The target is molybdopterin converting factor from Ignicoccus, or possibly one domain of it. Its site spans exposed strands, neighboring loops and the C-terminal tail, and the binder is a 120-residue nanobody.

Target sequence: MKVKVRFYAYLREKIKEKDEFECDCKTAKELFEELLRRYPELQREREEYKDSGLELGVLINGRDWRHLGEIEGDEVKVSVFPPAAGG

Starting nanobody: EVQLVESGGGLVQPGRSLTLSCAASGFISDDDLYGWYRQAPGKQRELVAAIVDGSTYYIDSVRGRFTISRDNAKNSIYLQMNSLRPEDTALYYCARIDNDFDASPEKTYWGQGTQVTVSS

Structure prediction before any mutation:
């Protein structure tokens, strides 16, 4: 499937604003893991929030990845944003 | 530059509802990420709910109880809070999370917030 991802807030400066790539992903969990693999900055951010119990915000076709199983369609839109305000 | 002003907080009993309003000083865009944050005493300001385009996000502790919405005609973002619990007590802020001027960890769009207190 074709993935169109947009990064929000300070992630735009740390990574980029938009990107596109191909993924053989069938589930939201697989896509989430692919995002972490492609954008190692995300895993670094997750470590900063680990003790607070907060998780990186990821919407897949407008739905929270944590509550989404299989992904449908040949193209998917992903929004990625931090779970807390900085500083 | 858009300024955001929170209102609608108050003191309520557990199980009751409140609607928070976030009035913008200018036009709001569907492409911008807007959110409601909350900060309890001694805690970090945390994202509670967010909206971008038609898509919404909630932390697990409020999912199913809170609803974020946007009314572009009124330049406003809302947070409908149902089934309120004492642990929802916090100072609530709205913000435009996605902007070109957010090069600093300190957010420049924070207002004074609106206090929500849930107590018997």
């Amino acid at each position: 499937m074709k993935v169109k991802v947009r990064f929000y807030a300070y992630l735009r400066e740390k990574i980029k604003e938009k990107d596109e790539f191909e993924c053989d992903c069938k589930t939201a969990k697989e896509l989430f893991e692919e995002l972490l693999r492609r954008y190692p900055e995300l895993q670094r951010e997750r470590e900063e929030y680990k003790d607070s119990g907060l998780e990186l915000g990821v919407l897949i076709n407008g739905r929270d990845w944590r509550h989404l199983g299989e992904i449908e369609g040949d193209e998917v839109k992903v929004s990625v944003f931090p779970p807390a305000a900085g500083g | 530059e858009v300024q955001l002003v929170e209102s609608g907080g108050g003191l309520v009993q557990p199980g009751r509802s409140l609607t928070l309003s976030c009035a913008a000083s200018g036009f709001i865009s569907d492409d911008d990420l807007y959110g409601w944050y909350r900060q309890a005493p001694g805690k970090q300001r945390e994202l509670v709910a967010a909206i971008v385009d038609g898509s919404t996000y909630y932390i697990d502790s409020v999912r199913g109880r809170f609803t974020i919405s946007r009314d572009n005609a009124k330049n406003s973002i809302y947070l409908q809070m149902n089934s309120l619990r004492p642990e929802d007590t916090a100072l609530y802020y709205c913000a435009r999370i996605d902007n070109d001027f957010d090069a600093s960890p300190e957010k420049t769009y924070w207002g004074q917030g609106t206090q929500v207190t849930v107590s018997s």

Numbering runs sequentially along each chain, without an antibody scheme. All structures and binding outcomes here are computed predictions, not measurements.

At the start, the binder's Leu33 and Tyr57 cover a patch around target Tyr8, Leu59 and Phe81, while framework residues hold the tail. Binder Asp98 and Asp60 form salt bridges with target Arg6 and Arg66, respectively.

## Round 1: CDR2 and CDR3

Under Asp53 to Gly, Ser55 to Ala, Ser104 to Asp and Pro105 to Asp, predicted affinity goes down. Originally, Ser55 rests against target Gly62 and Pro105 grazes target Gly87; the other two have no steady partner. The variant cannot be placed reliably, and no single edit can be blamed.

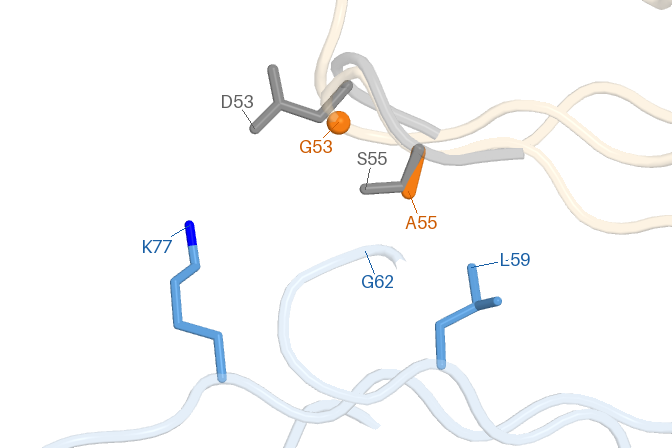
Ser55 to Ala and Asp53 to Gly on the earlier pose, with old side chains gray, new ones orange, and target Leu59, Gly62 and Lys77 blue. Throughout, dashed lines are the polar contacts of just the one model drawn; the text counts only contacts that most of the models share.

## Round 2: All three loops

In models of the complex, the variant with Leu33 to Tyr, Tyr57 to Val, Asp100 to Gln and Asp102 to Leu binds less favorably than the best design so far. Its pose is uncertain. Leu33 and Tyr57 both normally meet target Phe81, while the aspartates are peripheral, so disturbed central packing is one possible cause.

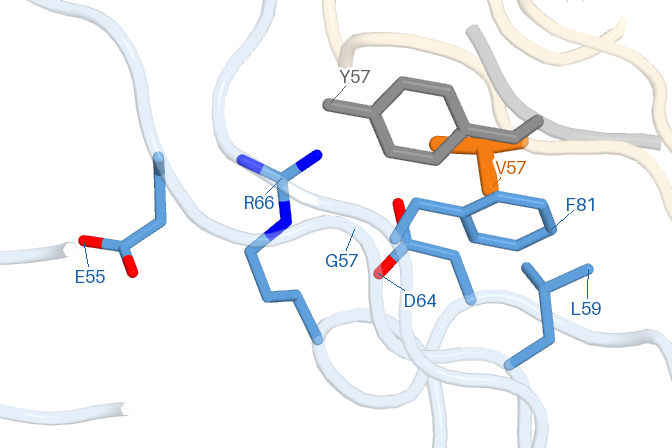
Tyr57 to Val, with target Gly57, Leu59, Asp64 and Phe81.

## Round 3: Four hydrophobic replacements

With Thr56 to Phe, Tyr58 to Ile, Pro105 to Leu and Lys107 to Val, predicted engagement with the target fades. Tyr58 starts with a backbone hydrogen bond to target Arg66, and the others make only glancing contacts. No dependable pose emerges to explain the loss.

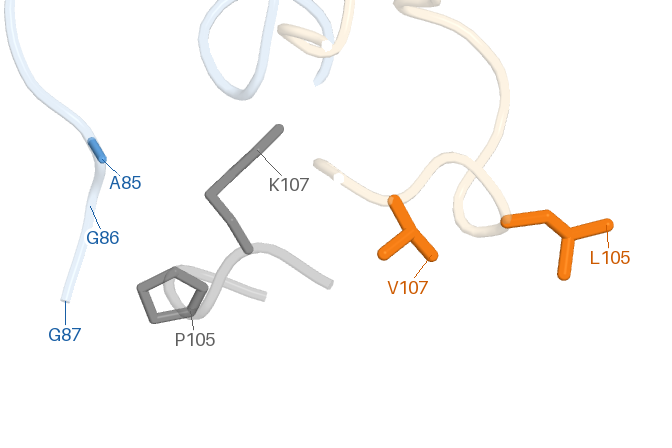
Pro105 to Leu and Lys107 to Val on the earlier pose, beside target Ala85, Gly86 and Gly87.

## Round 4: Position 57

Per the model, Tyr57 to Arg probably impairs recognition of the target. The tyrosine lies across target Gly57, Leu59, Asp64 and Phe81. Arginine could in principle pair with that aspartate, but it yields no convincing pose, suggesting that this surface prefers a ring.

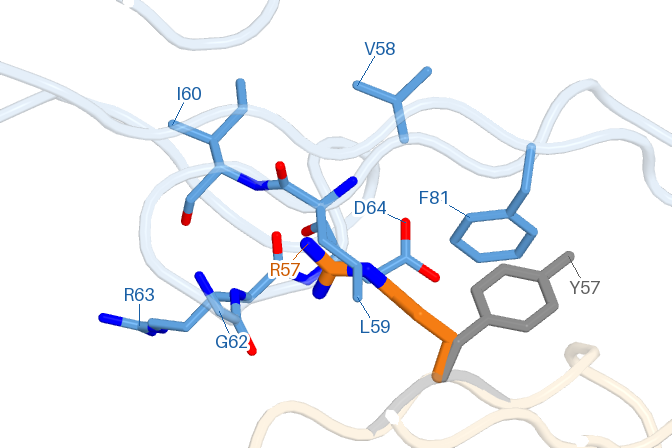
Tyr57 to Arg on the earlier pose, near target Leu59, Asp64 and Phe81.

## Round 5: Position 33

Here's what Leu33 to His does to this binder: it lowers predicted affinity. Leucine nestles against target Tyr8 and Phe81. Histidine is more polar and differently shaped, which may suit those rings poorly, though its own contacts are unresolved.

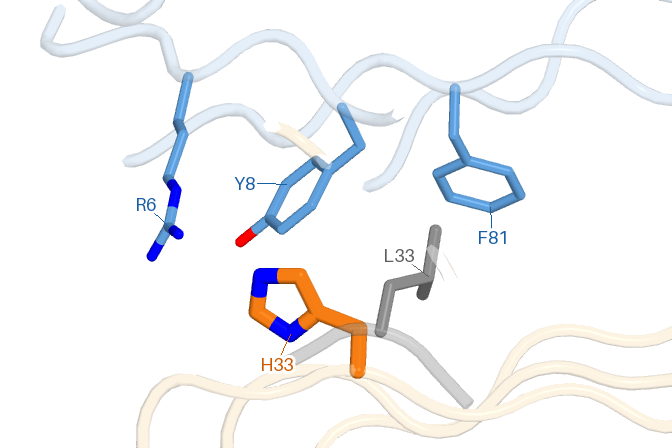
Leu33 to His on the earlier pose, with target Arg6, Tyr8 and Phe81.

## Round 6: Ser55 and three CDR3 positions

Under Ser55 to Leu, Asp98 to Met, Asp100 to Glu and Pro105 to His, computed affinity falls. Methionine cannot keep Asp98's salt bridge to target Arg6. That may contribute, but four edits and an uncertain pose leave the cause open.

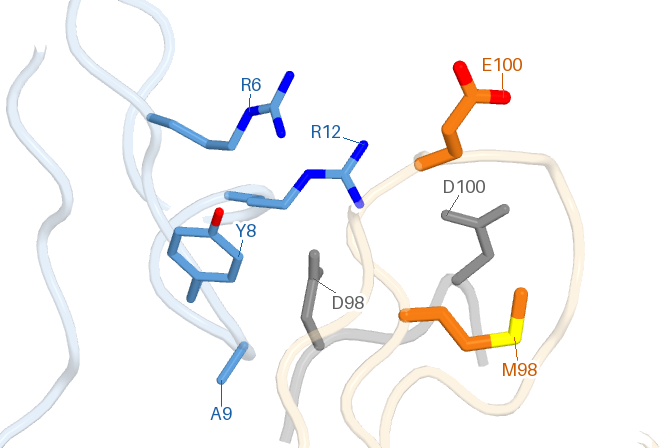
Asp98 to Met and Asp100 to Glu, with target Arg6, Tyr8 and Arg12.

## Round 7: Position 56

In the modelled complex, the Thr56 to Tyr variant binds less favorably than the best design so far. Threonine only brushes target Leu59 and Gly62. The variant has no reliable placement; perhaps this edge lacks room for a ring.

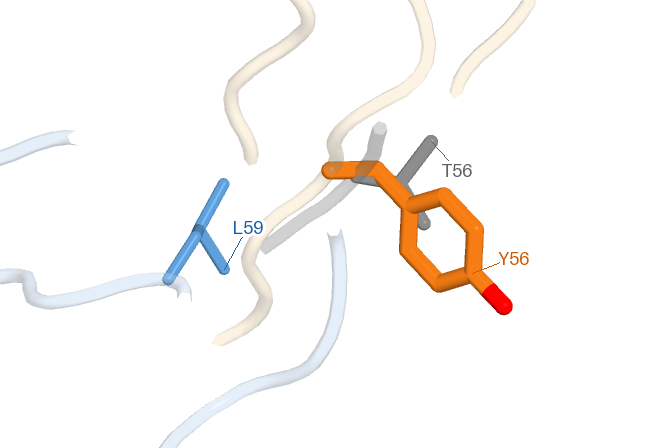
Thr56 to Tyr on the earlier pose, beside target Leu59.

## Round 8: Position 99

The Asn99 to Trp variant's engagement with the target is expected to weaken. Asn99 hydrogen-bonds to target Arg12 through its backbone. Tryptophan has the same backbone atoms, so it may instead disturb the loop's shape, but no trustworthy pose confirms this.

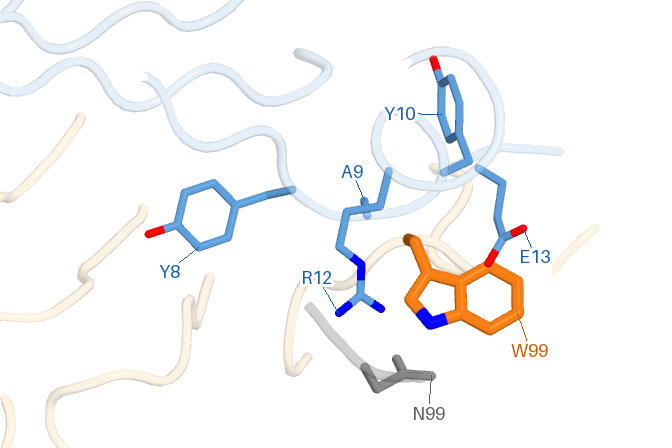
Asn99 to Trp on the earlier pose, near target Tyr8, Arg12 and Glu13.

## Round 9: Serine at 33

According to the model, Leu33 to Ser probably harms recognition. The new arrangement is unclear, but a short, polar serine is unlikely to replace leucine's hydrophobic contact with target Tyr8 and Phe81.

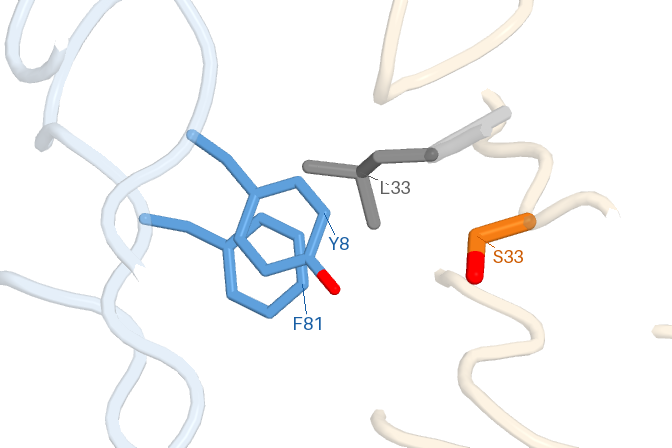
Leu33 to Ser, with target Tyr8 and Phe81.

## Round 10: Methionine at 99

Changing Asn99 to Met lowers this binder's predicted affinity. Again the pose is unsettled. Since flexible methionine and rigid tryptophan both lose, a polar side chain may better suit this stretch of CDR3 near target Arg12.

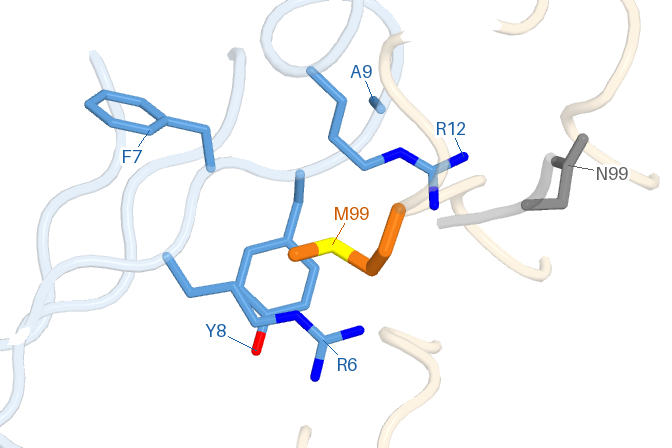
Asn99 to Met on the earlier pose, near target Arg6, Tyr8 and Arg12.

## Round 11: CDR1 and CDR3

Under Asp31 to Glu, Leu33 to Trp, Asp98 to Ser and Asp102 to Tyr, predicted affinity drops. The edits alter both partners of target Arg6, removing the charge of Asp98, and add bulk beside target Tyr8 and Phe81. Either change could matter, and the variant's contacts cannot be established.

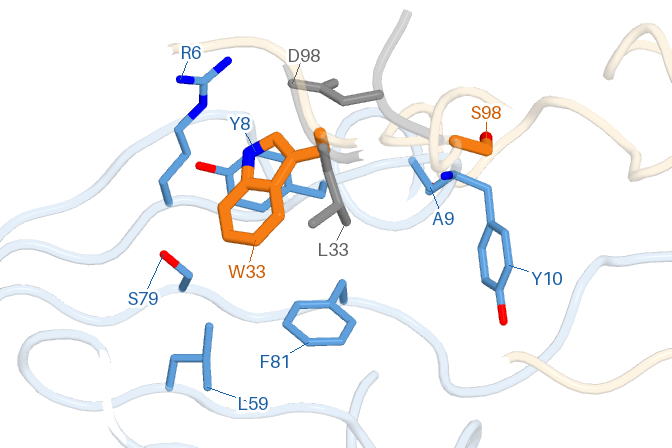
Leu33 to Trp and Asp98 to Ser on the earlier pose, with target Arg6, Tyr8 and Phe81.

## Round 12: Position 105

Modelled with the target, the Pro105 to Ser variant binds less favorably than the best design so far, still the starting nanobody. Proline's faint contact with target Gly87 hardly explains this, and serine gives no clear pose. Proline's rigidity may help organize CDR3.

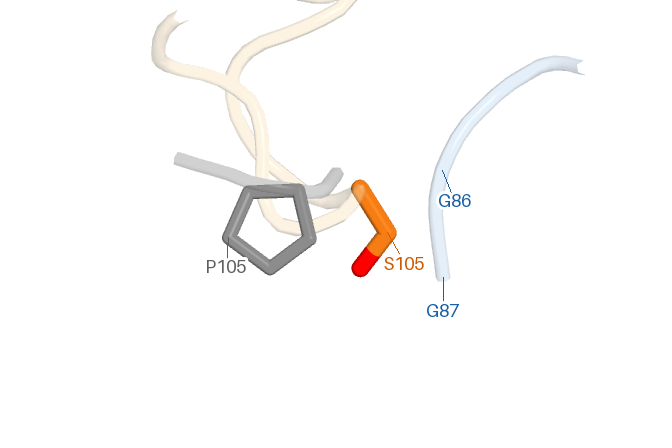
Pro105 to Ser on the earlier pose, beside target Gly86 and Gly87.

## Round 13: Position 55

The Ser55 to Gly variant's predicted engagement with the target intensifies greatly. Serine sits against target Gly62, whereas glycine only skims target Leu59 and Gly62. Nearby, binder Asp53 gains a salt bridge to target Lys77.

Glycine allows backbone angles that other residues resist, so it may let CDR2 settle more comfortably. An edit can thus help even as its own contact lightens. Gly55 is carried forward.

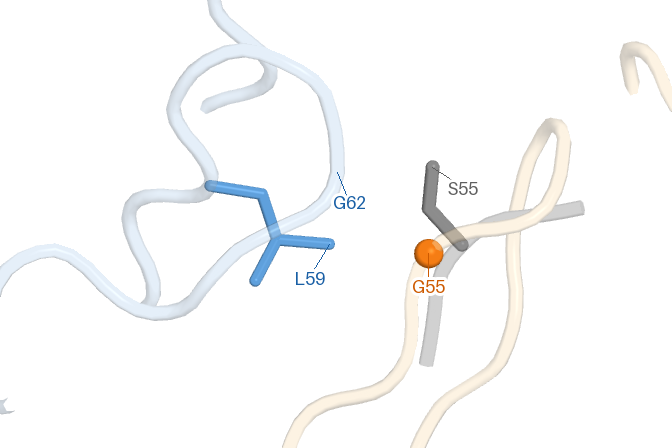
Ser55 to Gly, with target Leu59 and Gly62.

## Round 14: Phenylalanine at 56

Per the model, Thr56 to Phe probably impairs recognition severely compared with the Gly55 design. Threonine's light touch on target Leu59 and Gly62 gives way to an uncertain pose. Together with the tyrosine result, this points to ring bulk as the likely problem.

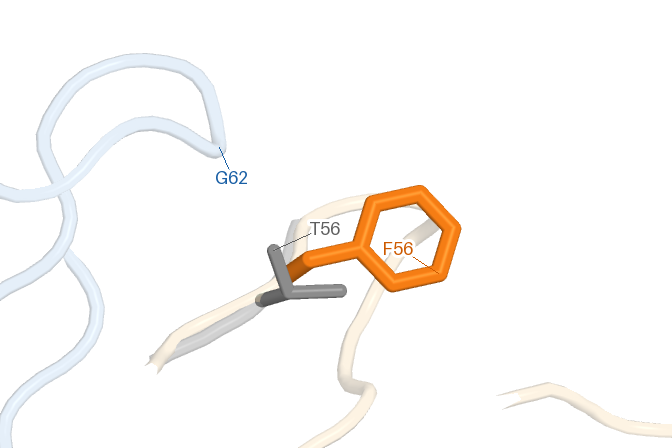
Thr56 to Phe, beside target Gly62.

## Round 15: Valine at 33

Here's what Leu33 to Val does: it sharply lowers predicted affinity. The variant cannot be positioned with confidence. Valine is hydrophobic but shorter and branches closer to the backbone, so target Tyr8 and Phe81 seem to require leucine's reach and shape as well.

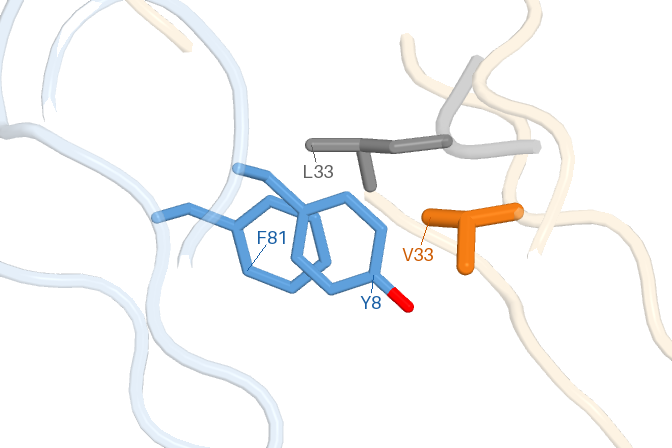
Leu33 to Val, with target Tyr8 and Phe81.

## Round 16: Three CDR2 positions and Asn99

Under Asp53 to Tyr, Tyr57 to Trp, Ile59 to Ala and Asn99 to Gln, predicted affinity goes up. In the Gly55 design, Tyr57 hydrogen-bonds to the backbone of target Glu55 and lies against target Gly57 and Phe81. Tryptophan gives up that bond, keeps the packing and also covers target Leu59 and Asp64.

Tyr53 loses the salt bridge to target Lys77, Ala59 loses faint contacts with target Leu54 and Arg66, and position 99 has no steady partner just before or after the edit. The broader ring is a plausible source of the gain, but it is not tested alone. All four edits are carried forward.

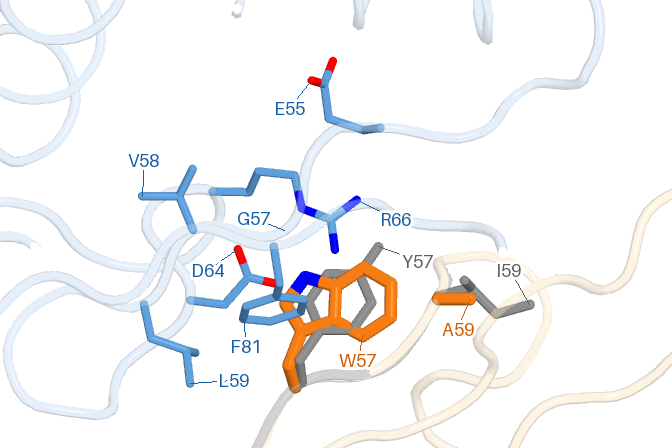
Tyr57 to Trp and Ile59 to Ala, with target Gly57, Leu59, Asp64, Arg66 and Phe81.

## Round 17: Position 98

In the computed complex, the Asp98 to Tyr variant binds less favorably than the best design so far. Aspartate forms a salt bridge with target Arg6, contacts target Tyr8 and hydrogen-bonds through its backbone to target Arg12. Tyrosine touches all three and adds packing and a hydrogen bond with target Glu17, but loses the salt bridge and backbone bond. The wider contact apparently does not repay those losses.

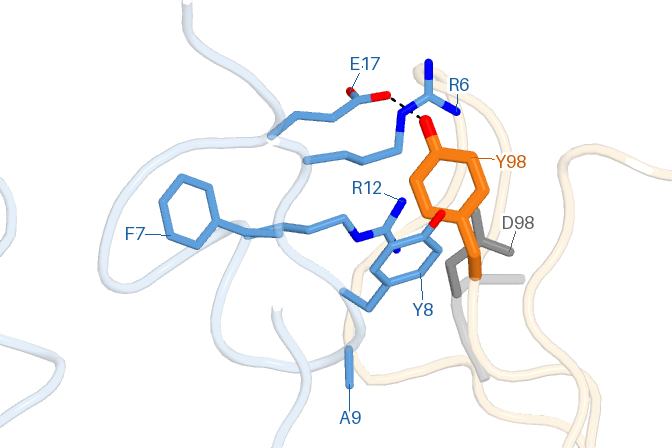
Asp98 to Tyr, with target Arg6, Tyr8, Arg12 and Glu17.

## Round 18: Four charged replacements

With Gly55 to Glu, Trp57 to Asp, Tyr58 to Lys and Ile97 to Asp, predicted engagement fades dramatically. The pose shifts, and positions 57 and 58 lose steady contact. Binder Glu46 leaves target Leu54, and binder Asp60 loses its salt bridge to target Arg66.

New bonds do form. Binder Glu55 reaches the backbone of target Gly62, while Asp97 bonds to the backbone of target Ala9 and pairs with target Arg12. Binder Asp31 trades its backbone bond to target Arg6 for a salt bridge and bonds to target Tyr8. These gains seem unable to offset the lost aromatic packing and other contacts.

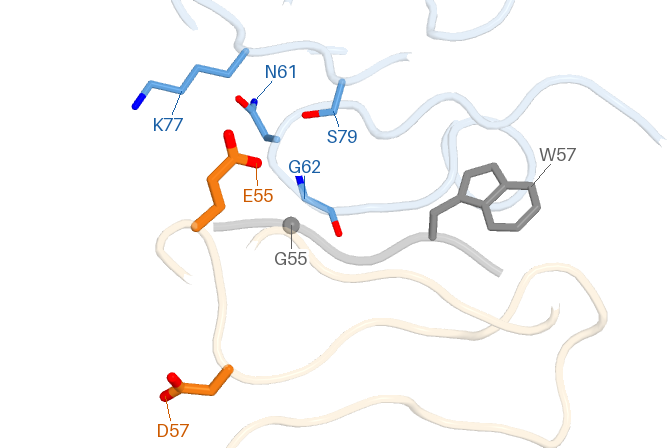
Trp57 to Asp and Gly55 to Glu, with the old binder laid onto the new pose near target Asn61, Gly62, Lys77 and Ser79.

## What the target wants

The best design overall comes from round 16 and carries Asp53 to Tyr, Ser55 to Gly, Tyr57 to Trp, Ile59 to Ala and Asn99 to Gln. It is predicted to bind far better than the start, with moderate confidence in its interface.

Final nanobody: EVQLVESGGGLVQPGRSLTLSCAASGFISDDDLYGWYRQAPGKQRELVAAIVYGGTWYADSVRGRFTISRDNAKNSIYLQMNSLRPEDTALYYCARIDQDFDASPEKTYWGQGTQVTVSS

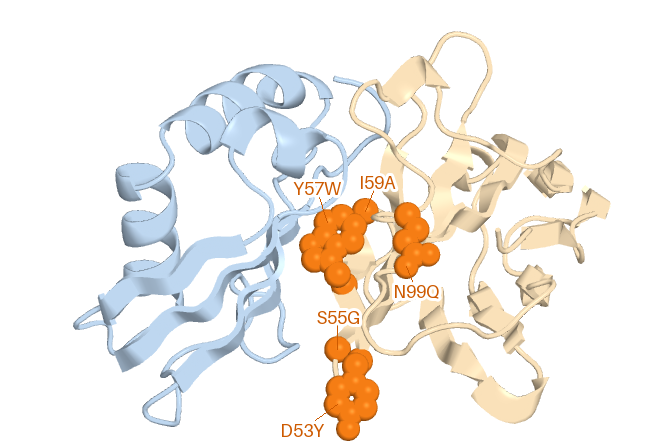
The final complex, with the target pale blue, the binder pale orange and side chains that differ from the start as orange spheres.

The predictions favor a closely fitted hydrophobic center: binder Leu33 against target Tyr8 and Phe81, and a large aromatic at binder position 57 over target Gly57, Leu59 and Phe81. Around it, they favor aspartate at 98 facing target Arg6, glycine at 55 and proline at 105.

The modelled interface also relies on framework residues that are never edited. Binder Asp60 pairs with target Arg66, Leu47 and Arg45 make backbone hydrogen bonds with target Pro83 and Ala85, and binder Tyr37 and Trp110 rest against that alanine.

The predictions argue against replacing the binder's Leu33, putting rings at 56, charge at 57 or large hydrophobic residues at 99, and giving up the salt bridge at 98 for broader contact.